# Designing a nanobody against an archaeal HEPN domain-containing protein

The target is a HEPN domain-containing protein from Candidatus Bathyarchaeota archaeon.

Target sequence: MAINEKLFKALESATHYLKEVISTLNVDFKDFEYAVWHLAADLEYALLLFSLLLGEHDASSWRPNSVGNMDLSKTIDSIRDLLDRSIKALAVGNKLDAYKFAYMARHHVFIIQEDISKRKKQEVGKK

Starting nanobody, numbered sequentially along the chain: QVQLVESGGGLVQTGGSLRLSCAASGRTSSIYAIGWFRQAPGKEREFVSSIIVRLGYTFYANSVKGRFTISRDNAKNTVYLQMNSLKAEDTAVYYCAALLDALPPVDDPNGYNYWGQGTQVTVSS

This is the structural model for those sequences.
């Protein structure tokens, strides 16, 4: 299976789990955590495939600036936009742009993963 | 094997509308994208619009953006091109094509594997 085909499948799977992230956000924490884990895994796999396809790149300018008090809803909206832009760029052959947008999406997912860790720590502290 | 049959072409006045259909049969589960291309006499075949079948992402040539809409009926393996505000410059034979592989760009006719026979669209003033 060609790398491009694996890449589209990984991004398609990421899109599926992002929809589950959105639908579970304030509904079921375990389902939300599960969906976020798979979204992150799909994006990490996509980034590996991009690096194999394109070689090493200086991604320092692609890393989003860390800001305090990131709004979770705004973070999810950013991930959706970046994932859509990645898929569209890949479809028209703009592989470097597709890589950049997927990279940025993965780093926004870190913010959600940190929030999950904080919620789990707070839950344990309630005992 | 994939077979594609276009329909819906015809003669229409400037400003009018037509809806083209592309019915796919055969190994349709292998189709990654469906594209519409057109060829006017003496010109190269050009990209009009495409859709990634499973994801629903759509793409348009700048010359048709805002006037043409591509869509898909999942139940019927049929892709439509709604053409509004037609101009004389839209006169061409319109072809649908199937792309089986995600590697070629969706706007590059050279990457498409299967082609329909074409349907004539003529826009008169």
């Amino acid at each position: 299976m060609a790398i491009n085909e694996k890449l589209f499948k990984a991004l398609e799977s990421a899109t599926h789990y992002l929809k589950e992230v959105i639908s579970t956000l304030n509904v079921d924490f375990k389902d939300f955590e599960y969906a976020v884990w798979h979204l992150a895994a799909d994006l990490e796999y996509a980034l590996l495939l991009f690096s194999l396809l394109l070689g090493e790149h200086d991604a320092s300018s692609w890393r989003p600036n860390s800001v305090g008090n990131m709004d979770l809803s705004k973070t999810i909206d950013s991930i959706r936009d970046l994932l859509d832009r990645s898929i569209k760029a890949l479809a028209v052959g703009n592989k470097l742009d597709a890589y950049k947008f997927a990279y940025m999406a993965r780093h926004h997912v870190f913010i959600i993963q940190e929030d999950i860790s904080k919620r789990k720590k707070q839950e344990v502290g309630k005992k | 094997q994939v077979q594609l049959v276009e329909s819906g072409g015809g003669l229409v006045q400037t400003g009018g509308s037509l809806r083209l259909s592309c019915a796919a049969s055969g190994r349709t589960s292998s189709i990654y994208a469906i594209g519409w291309f057109r060829q006017a006499p003496g010109k190269e075949r050009e990209f009009v619009s495409s859709i990634i079948v499973r994801l629903g992402y759509t793409f348009y040539a700048n010359s048709v953006k805002g006037r043409f809409t591509i869509s898909r009926d999942n139940a019927k393996n049929t892709v439509y091109l709604q053409m509004n505000s037609l101009k004389a410059e839209d006169t061409a034979v319109y072809y649908c094509a199937a792309l089986l592989d995600a590697l070629p760009p969706v706007d590059d006719p050279n990457g498409y594997n299967y082609w329909g026979q074409g349907t004539q669209v003529t826009v008169s003033s």

Every structure and every effect on binding below is a computational prediction, not a measurement.

## 1. L55N

Q: What does L55N do in the nanobody's CDR2?

A: It is predicted to be very harmful. Leu55 rests against the target's Glu12, whereas the asparagine variant has no reliable placement. The position may need a nonpolar side chain. The starting design remains the incumbent, the best so far.

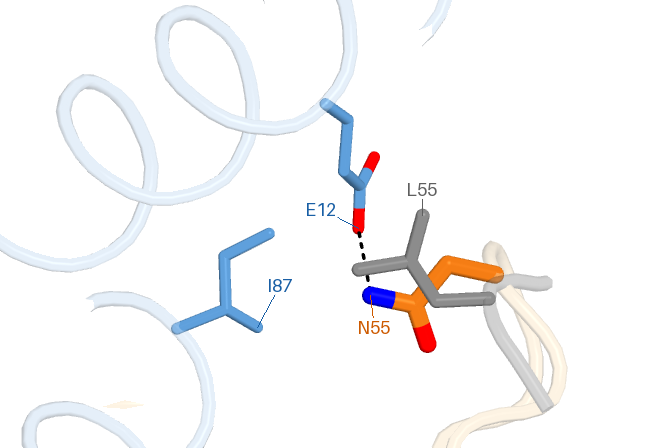
L55N beside target Glu12 and Ile87, with the old side chain gray, the new one orange and target residues blue. Here and below, any dashes link polar atoms that lie close in one sampled model; the discussion ignores those that don't recur across predictions.

## 2. Y32Q/Y57R/P105V

Q: How does Y32Q/Y57R/P105V, with a change in each CDR, fare?

A: It is predicted to destabilize the complex greatly and is dropped. In the incumbent, Tyr32 touches target Phe8 and Pro105 touches target Val92. Tyr57 lies along target Asp84, Ile87 and Lys88, hydrogen-bonding to Asp84. The variant's binding geometry is uncertain, and no single change can be blamed.

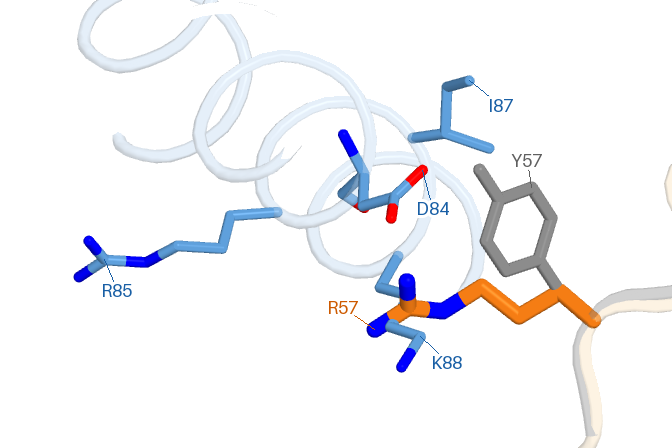
Y57R, overlaid on the incumbent's pose, with target Asp84, Arg85, Ile87 and Lys88.

## 3. F59Y/A102G/D107E

Q: What follows from F59Y/A102G/D107E in CDR2 and CDR3?

A: These changes are predicted to be very harmful, so the incumbent stays. Phe59 covers target Lys88, Ala91 and Val92, Ala102 meets target Phe8, and Asp107 grazes Val92. The variant cannot be placed with confidence. An added hydroxyl or a more flexible loop could be responsible, but the effects are not separated.

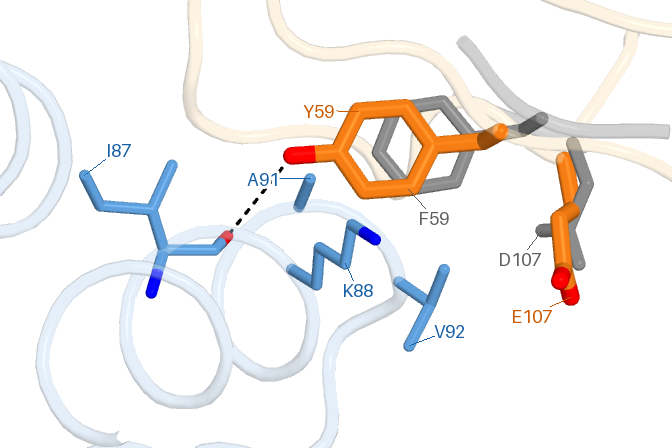
F59Y/D107E with target Ile87, Lys88, Ala91 and Val92.

## 4. I52Y

Q: What happens when I52Y puts an aromatic ring in CDR2?

A: The change is predicted to stabilize the complex greatly and is carried forward. Ile52 only brushes target Ala91, while Tyr52 packs against target Phe8, Ile87 and Ala91. The larger side chain probably fills a hydrophobic space between helices. Nearby, the binder's Arg54, Leu55 and Ala102 gain packing against target Glu12, Thr15 and Asn4, respectively.

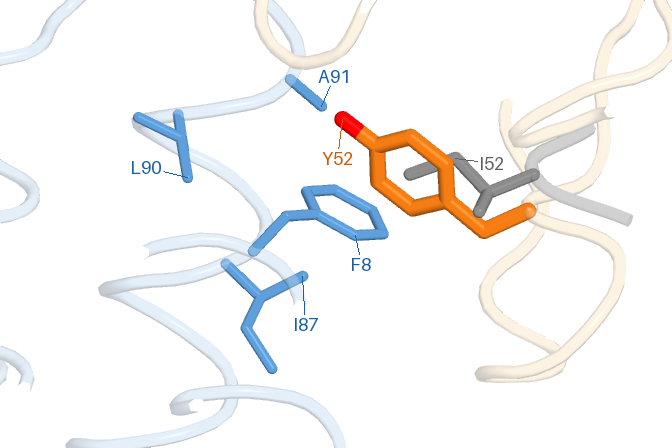
I52Y with target Phe8, Ile87, Leu90 and Ala91.

## 5. A102V

Q: How does CDR3 respond to A102V?

A: The prediction is a strongly destabilized complex, so alanine stays. Valine touches the same target residues, Asn4 and Phe8, but the binder's Arg54 loses its packing against target Glu12, and Leu103 leaves target Leu90. The branched side chain may be too bulky here, shifting other parts of the interface.

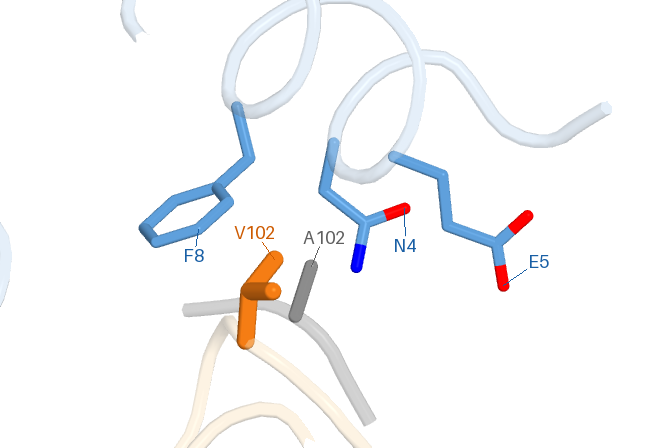
A102V with target Asn4, Glu5 and Phe8.

## 6. Y52L/P105N/N113D

Q: What is the effect of Y52L/P105N/N113D?

A: The combination is predicted to be harmful and is set aside. Leu52 only skims target Ile87 and Ala91 and lacks tyrosine's contact with Phe8. In CDR3, Asn105 still meets target Val92, and position 113 has no lasting contact in either form. Binder Phe59 regains Val92, but Leu55, Ala102 and Leu103 lose target Phe8, Asn4 and Leu90, respectively. Looser packing is a plausible cause.

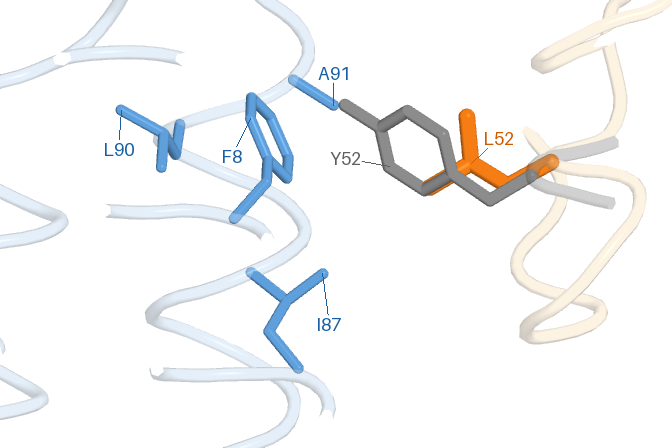
Y52L with target Phe8, Ile87, Leu90 and Ala91.

## 7. Y32M/L55N/P104I

Q: How does Y32M/L55N/P104I compare with the incumbent?

A: It is predicted to destabilize the complex severely and is not kept. The incumbent's Leu55 now sits among target Phe8, Glu12, Thr15 and Ile87, while Tyr32 touches Phe8 and Pro104 grazes target Ala91. No dependable pose emerges for the variant. L55N may be enough to explain this, given its earlier result alone.

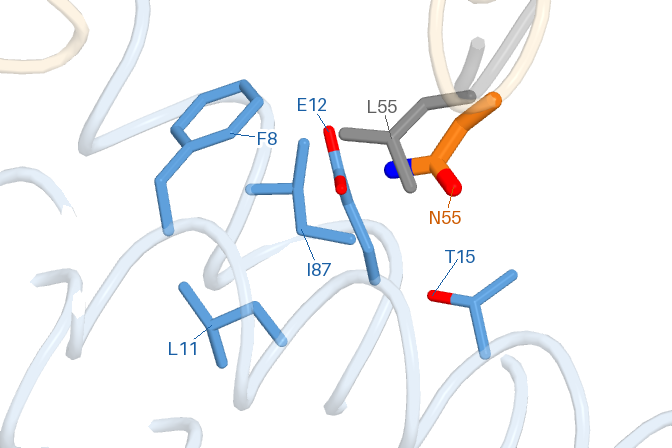
L55N, overlaid on the incumbent's pose, with target Phe8, Leu11, Glu12, Thr15 and Ile87.

## 8. D107Q

Q: What comes of removing a CDR3 charge with D107Q?

A: This change is predicted to be helpful and joins the incumbent. Asp107 has no consistent partner, but Gln107 packs against target Val92 and hydrogen-bonds to its backbone. Binder Pro105 also gains contact with target Gly93. A longer, neutral side chain seems to suit this uncharged helix end.

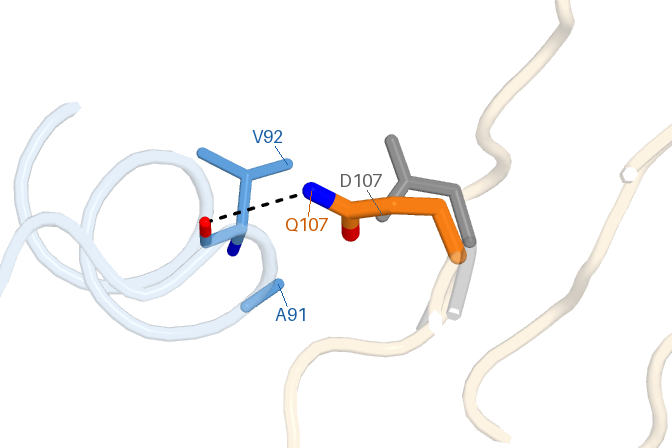
D107Q with target Ala91 and Val92.

## 9. Y32T/I34V/P104K

Q: What does Y32T/I34V/P104K do across CDR1 and CDR3?

A: It is predicted to stabilize the complex and becomes the incumbent. The changed residues' own contacts do not explain why: Thr32 still touches target Phe8, position 34 stays off the interface, and Lys104 grazes target Ala91 as proline does.

Elsewhere, binder Tyr52 gains a hydrogen bond to the Ala91 backbone, Asp101 gains one to target Asn4, and Leu103 reaches target Leu53, though Ala102 loses Asn4. The loops may settle more favorably, with the credit belonging to the changes as a set.

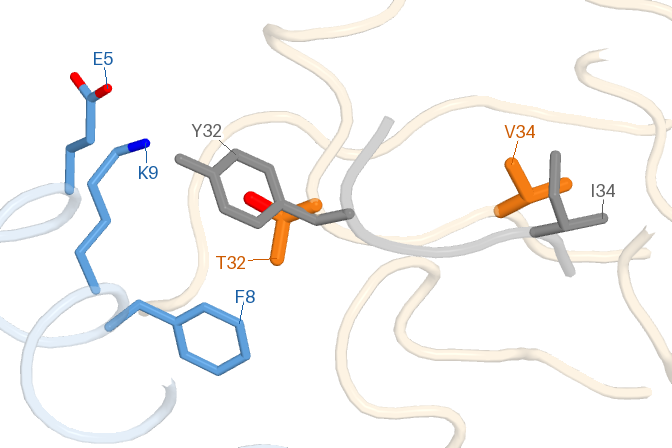
Y32T/I34V with target Glu5, Phe8 and Lys9.

## 10. Y52L/D101N/P105N

Q: Where does Y52L/D101N/P105N lead?

A: It is predicted to be harmless but no better, so the incumbent stands. Leu52 gives up tyrosine's packing and hydrogen bond, only brushing target Ile87. Asn101 trades target Asn4 for Glu5. Asn105 loses target Gly93 but hydrogen-bonds to the backbone of target Val92, a residue that binder Phe59 also regains. New contacts may offset the losses, so Tyr52 appears replaceable in some settings.

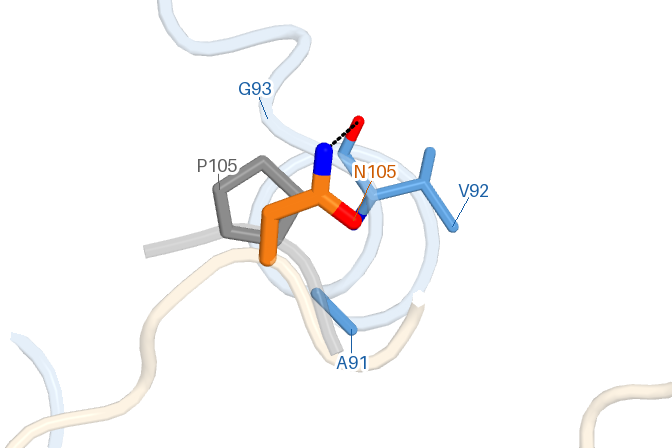
P105N with target Ala91, Val92 and Gly93.

## 11. T32Y/V53L/N113D

Q: What happens with T32Y/V53L/N113D, which returns tyrosine to CDR1?

A: The variant is predicted to be very harmful and is discarded. Tyr32 contacts target Phe8 just as threonine does, and binder positions 53 and 113 have no persistent partners before or after. However, Tyr52 loses its hydrogen bond to target Ala91, and Leu103 moves from target Leu53 to Leu7. Extra bulk at binder position 32 or 53 may displace the loops.

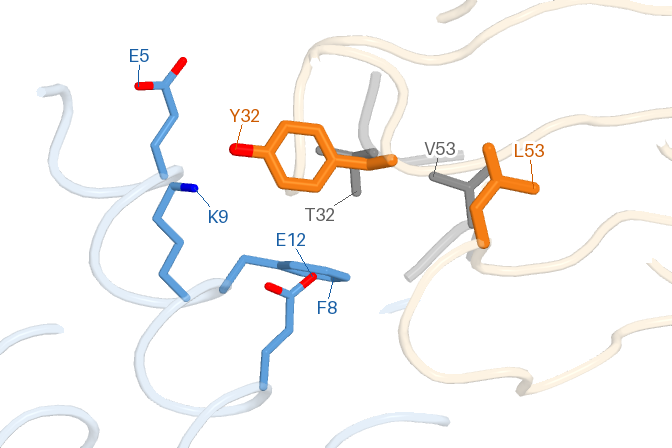
T32Y/V53L with target Glu5, Phe8, Lys9 and Glu12.

## 12. Y52I

Q: What does the reversion Y52I do by itself?

A: It is predicted to destabilize the complex, and tyrosine is retained. Ile52 keeps target Phe8 but loses the packing against Ile87 and Ala91, along with the backbone hydrogen bond. Binder Phe59 picks up target Val92, apparently too little to replace tyrosine's reach and hydroxyl.

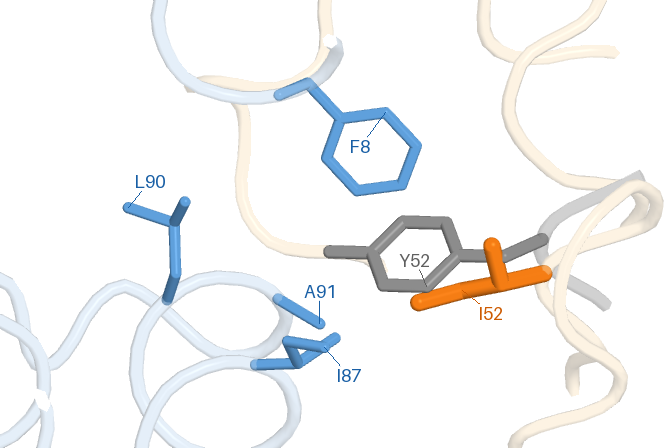
Y52I with target Phe8, Ile87, Leu90 and Ala91.

## 13. N113D

Q: How does N113D fare alone?

A: It is predicted to be harmless, with no gain to carry forward. Neither side chain makes steady contact with the target. This suggests that the losses in variants 6 and 11 come from their other changes.

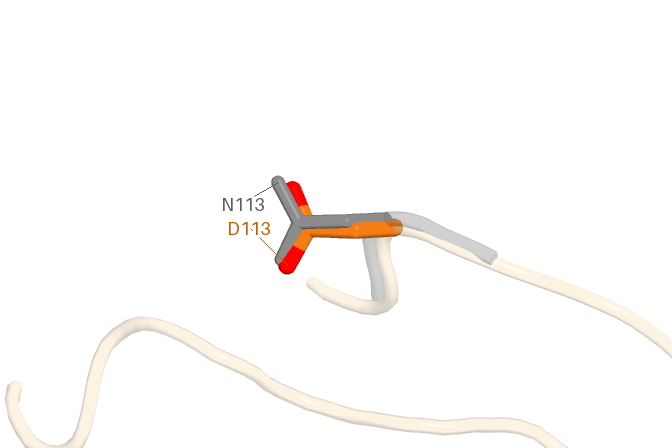
N113D, with no target residue near enough to draw.

## 14. F59I

Q: What results when F59I swaps a CDR2 ring for a branched chain?

A: A large destabilization is predicted, so Phe59 stays. Its ring lies against target Lys88 and Ala91, while the isoleucine variant finds no convincing pose. Hydrophobicity alone seems insufficient: a broad, flat ring may fit better along lysine's carbon chain.

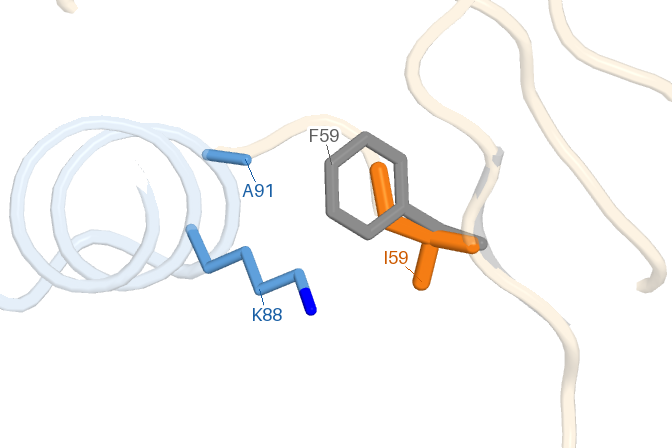
F59I, overlaid on the incumbent's pose, with target Lys88 and Ala91.

## 15. T32V/R54G/L55P

Q: What is the outcome of T32V/R54G/L55P?

A: Together these changes are predicted to be very harmful, and none is kept. In the incumbent, Thr32 touches target Phe8, Arg54 forms a salt bridge with target Glu12 despite the like charge of nearby Lys9, and Leu55 nestles among target Phe8, Glu12, Thr15 and Ile87. The variant's placement is unreliable. Glycine and proline remove those CDR2 side chains and may also reshape the loop.

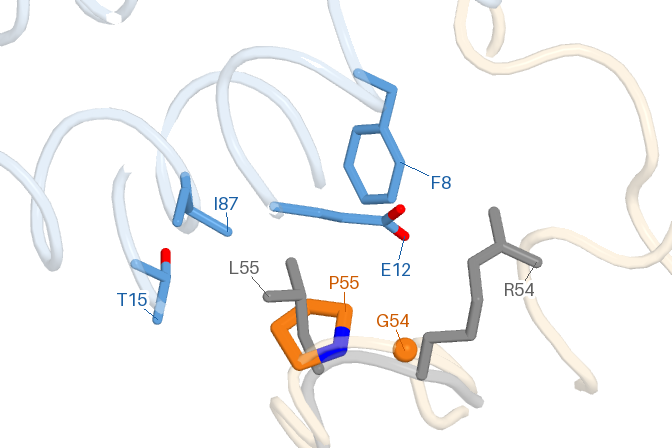
R54G/L55P, overlaid on the incumbent's pose, with target Phe8, Glu12, Thr15 and Ile87.

## 16. Q107Y

Q: How does Q107Y affect the complex?

A: Predicted stability is about unchanged, and glutamine stays. Tyrosine likewise packs against target Val92 and hydrogen-bonds to its backbone, although binder Phe59 loses target Lys88. Either neutral hydrogen-bond donor seems able to serve here.

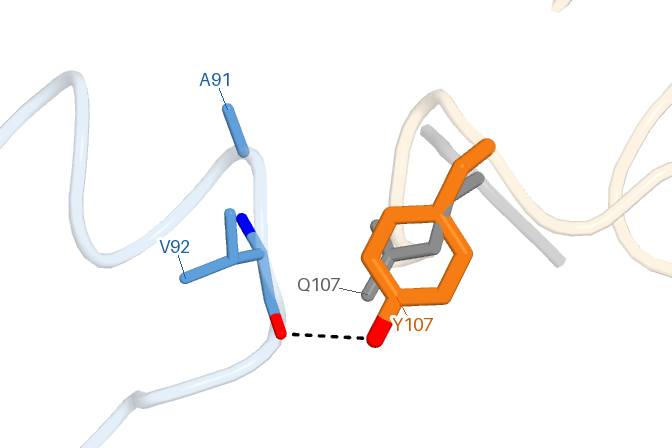
Q107Y with target Ala91 and Val92.

## 17. T32S

Q: What happens when T32S trims a methyl group from CDR1?

A: The change is predicted to be harmless but does not displace the incumbent. Serine preserves the contact with target Phe8. Binder Leu103 shifts from target Leu53 to Leu7, and Gln107 lets go of target Val92. The contacts do not explain why that loss costs so little.

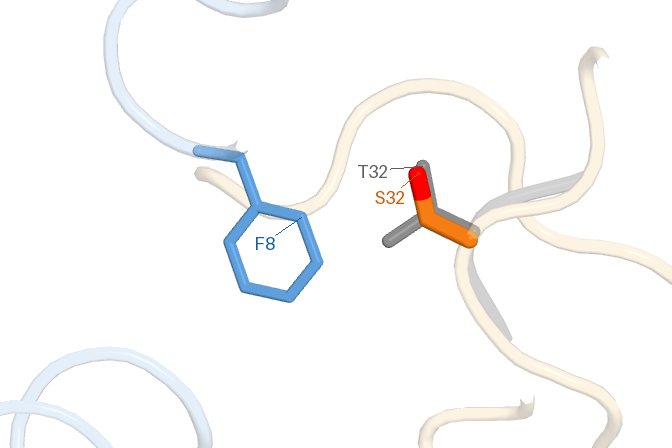
T32S with target Phe8.

## 18. Y52D/F59T/D101S

Q: What does Y52D/F59T/D101S do?

A: It is predicted to destabilize the complex greatly and is rejected. The incumbent's Tyr52 and Phe59 together cover target Phe8, Ile87, Lys88 and Ala91, and Asp101 hydrogen-bonds to target Asn4. The variant has no trustworthy pose. Losing both rings and putting a charge beside a nonpolar patch are likely causes.

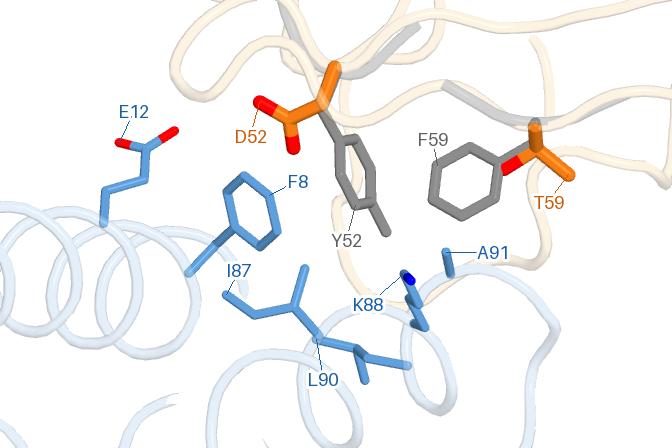
Y52D/F59T, overlaid on the incumbent's pose, with target Phe8, Glu12, Ile87, Lys88, Leu90 and Ala91.

## The design and its lessons

The overall best is variant 9, which carries Y32T/I34V/I52Y/P104K/D107Q and is predicted to bind far better than the start.

Final sequence: QVQLVESGGGLVQTGGSLRLSCAASGRTSSITAVGWFRQAPGKEREFVSSIYVRLGYTFYANSVKGRFTISRDNAKNTVYLQMNSLKAEDTAVYYCAALLDALKPVQDPNGYNYWGQGTQVTVSS

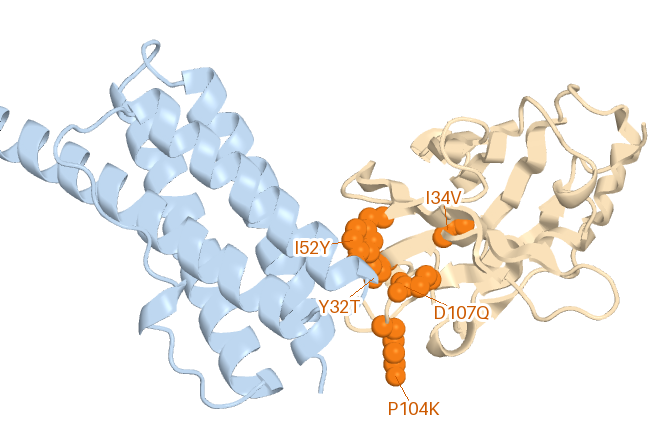
The whole final complex, with the target pale blue, the binder pale orange and side chains that differ from the start as orange spheres.

The predictions favor a CDR2 that covers the target's nonpolar patch around Phe8, Ile87 and Ala91. On the binder, that means tyrosine at 52 for packing and a hydrogen bond, leucine at 55 and an aromatic ring at 59. Binder Arg54 and Tyr57 supply polar partners for target Glu12 and Asp84, though neither is tested alone.

In CDR3, they favor a small alanine at 102 and a neutral donor at 107, glutamine or tyrosine, that reaches the backbone of target Val92. The modelled loop also hydrogen-bonds through Asp101 to target Asn4 and through the Val106 backbone to target Ala91. In CDR1, threonine and serine serve about equally at 32.

The predictions argue against valine at 102, asparagine at 55, and isoleucine at 52 or 59. Changes that strip several CDR2 contacts at once are also best avoided.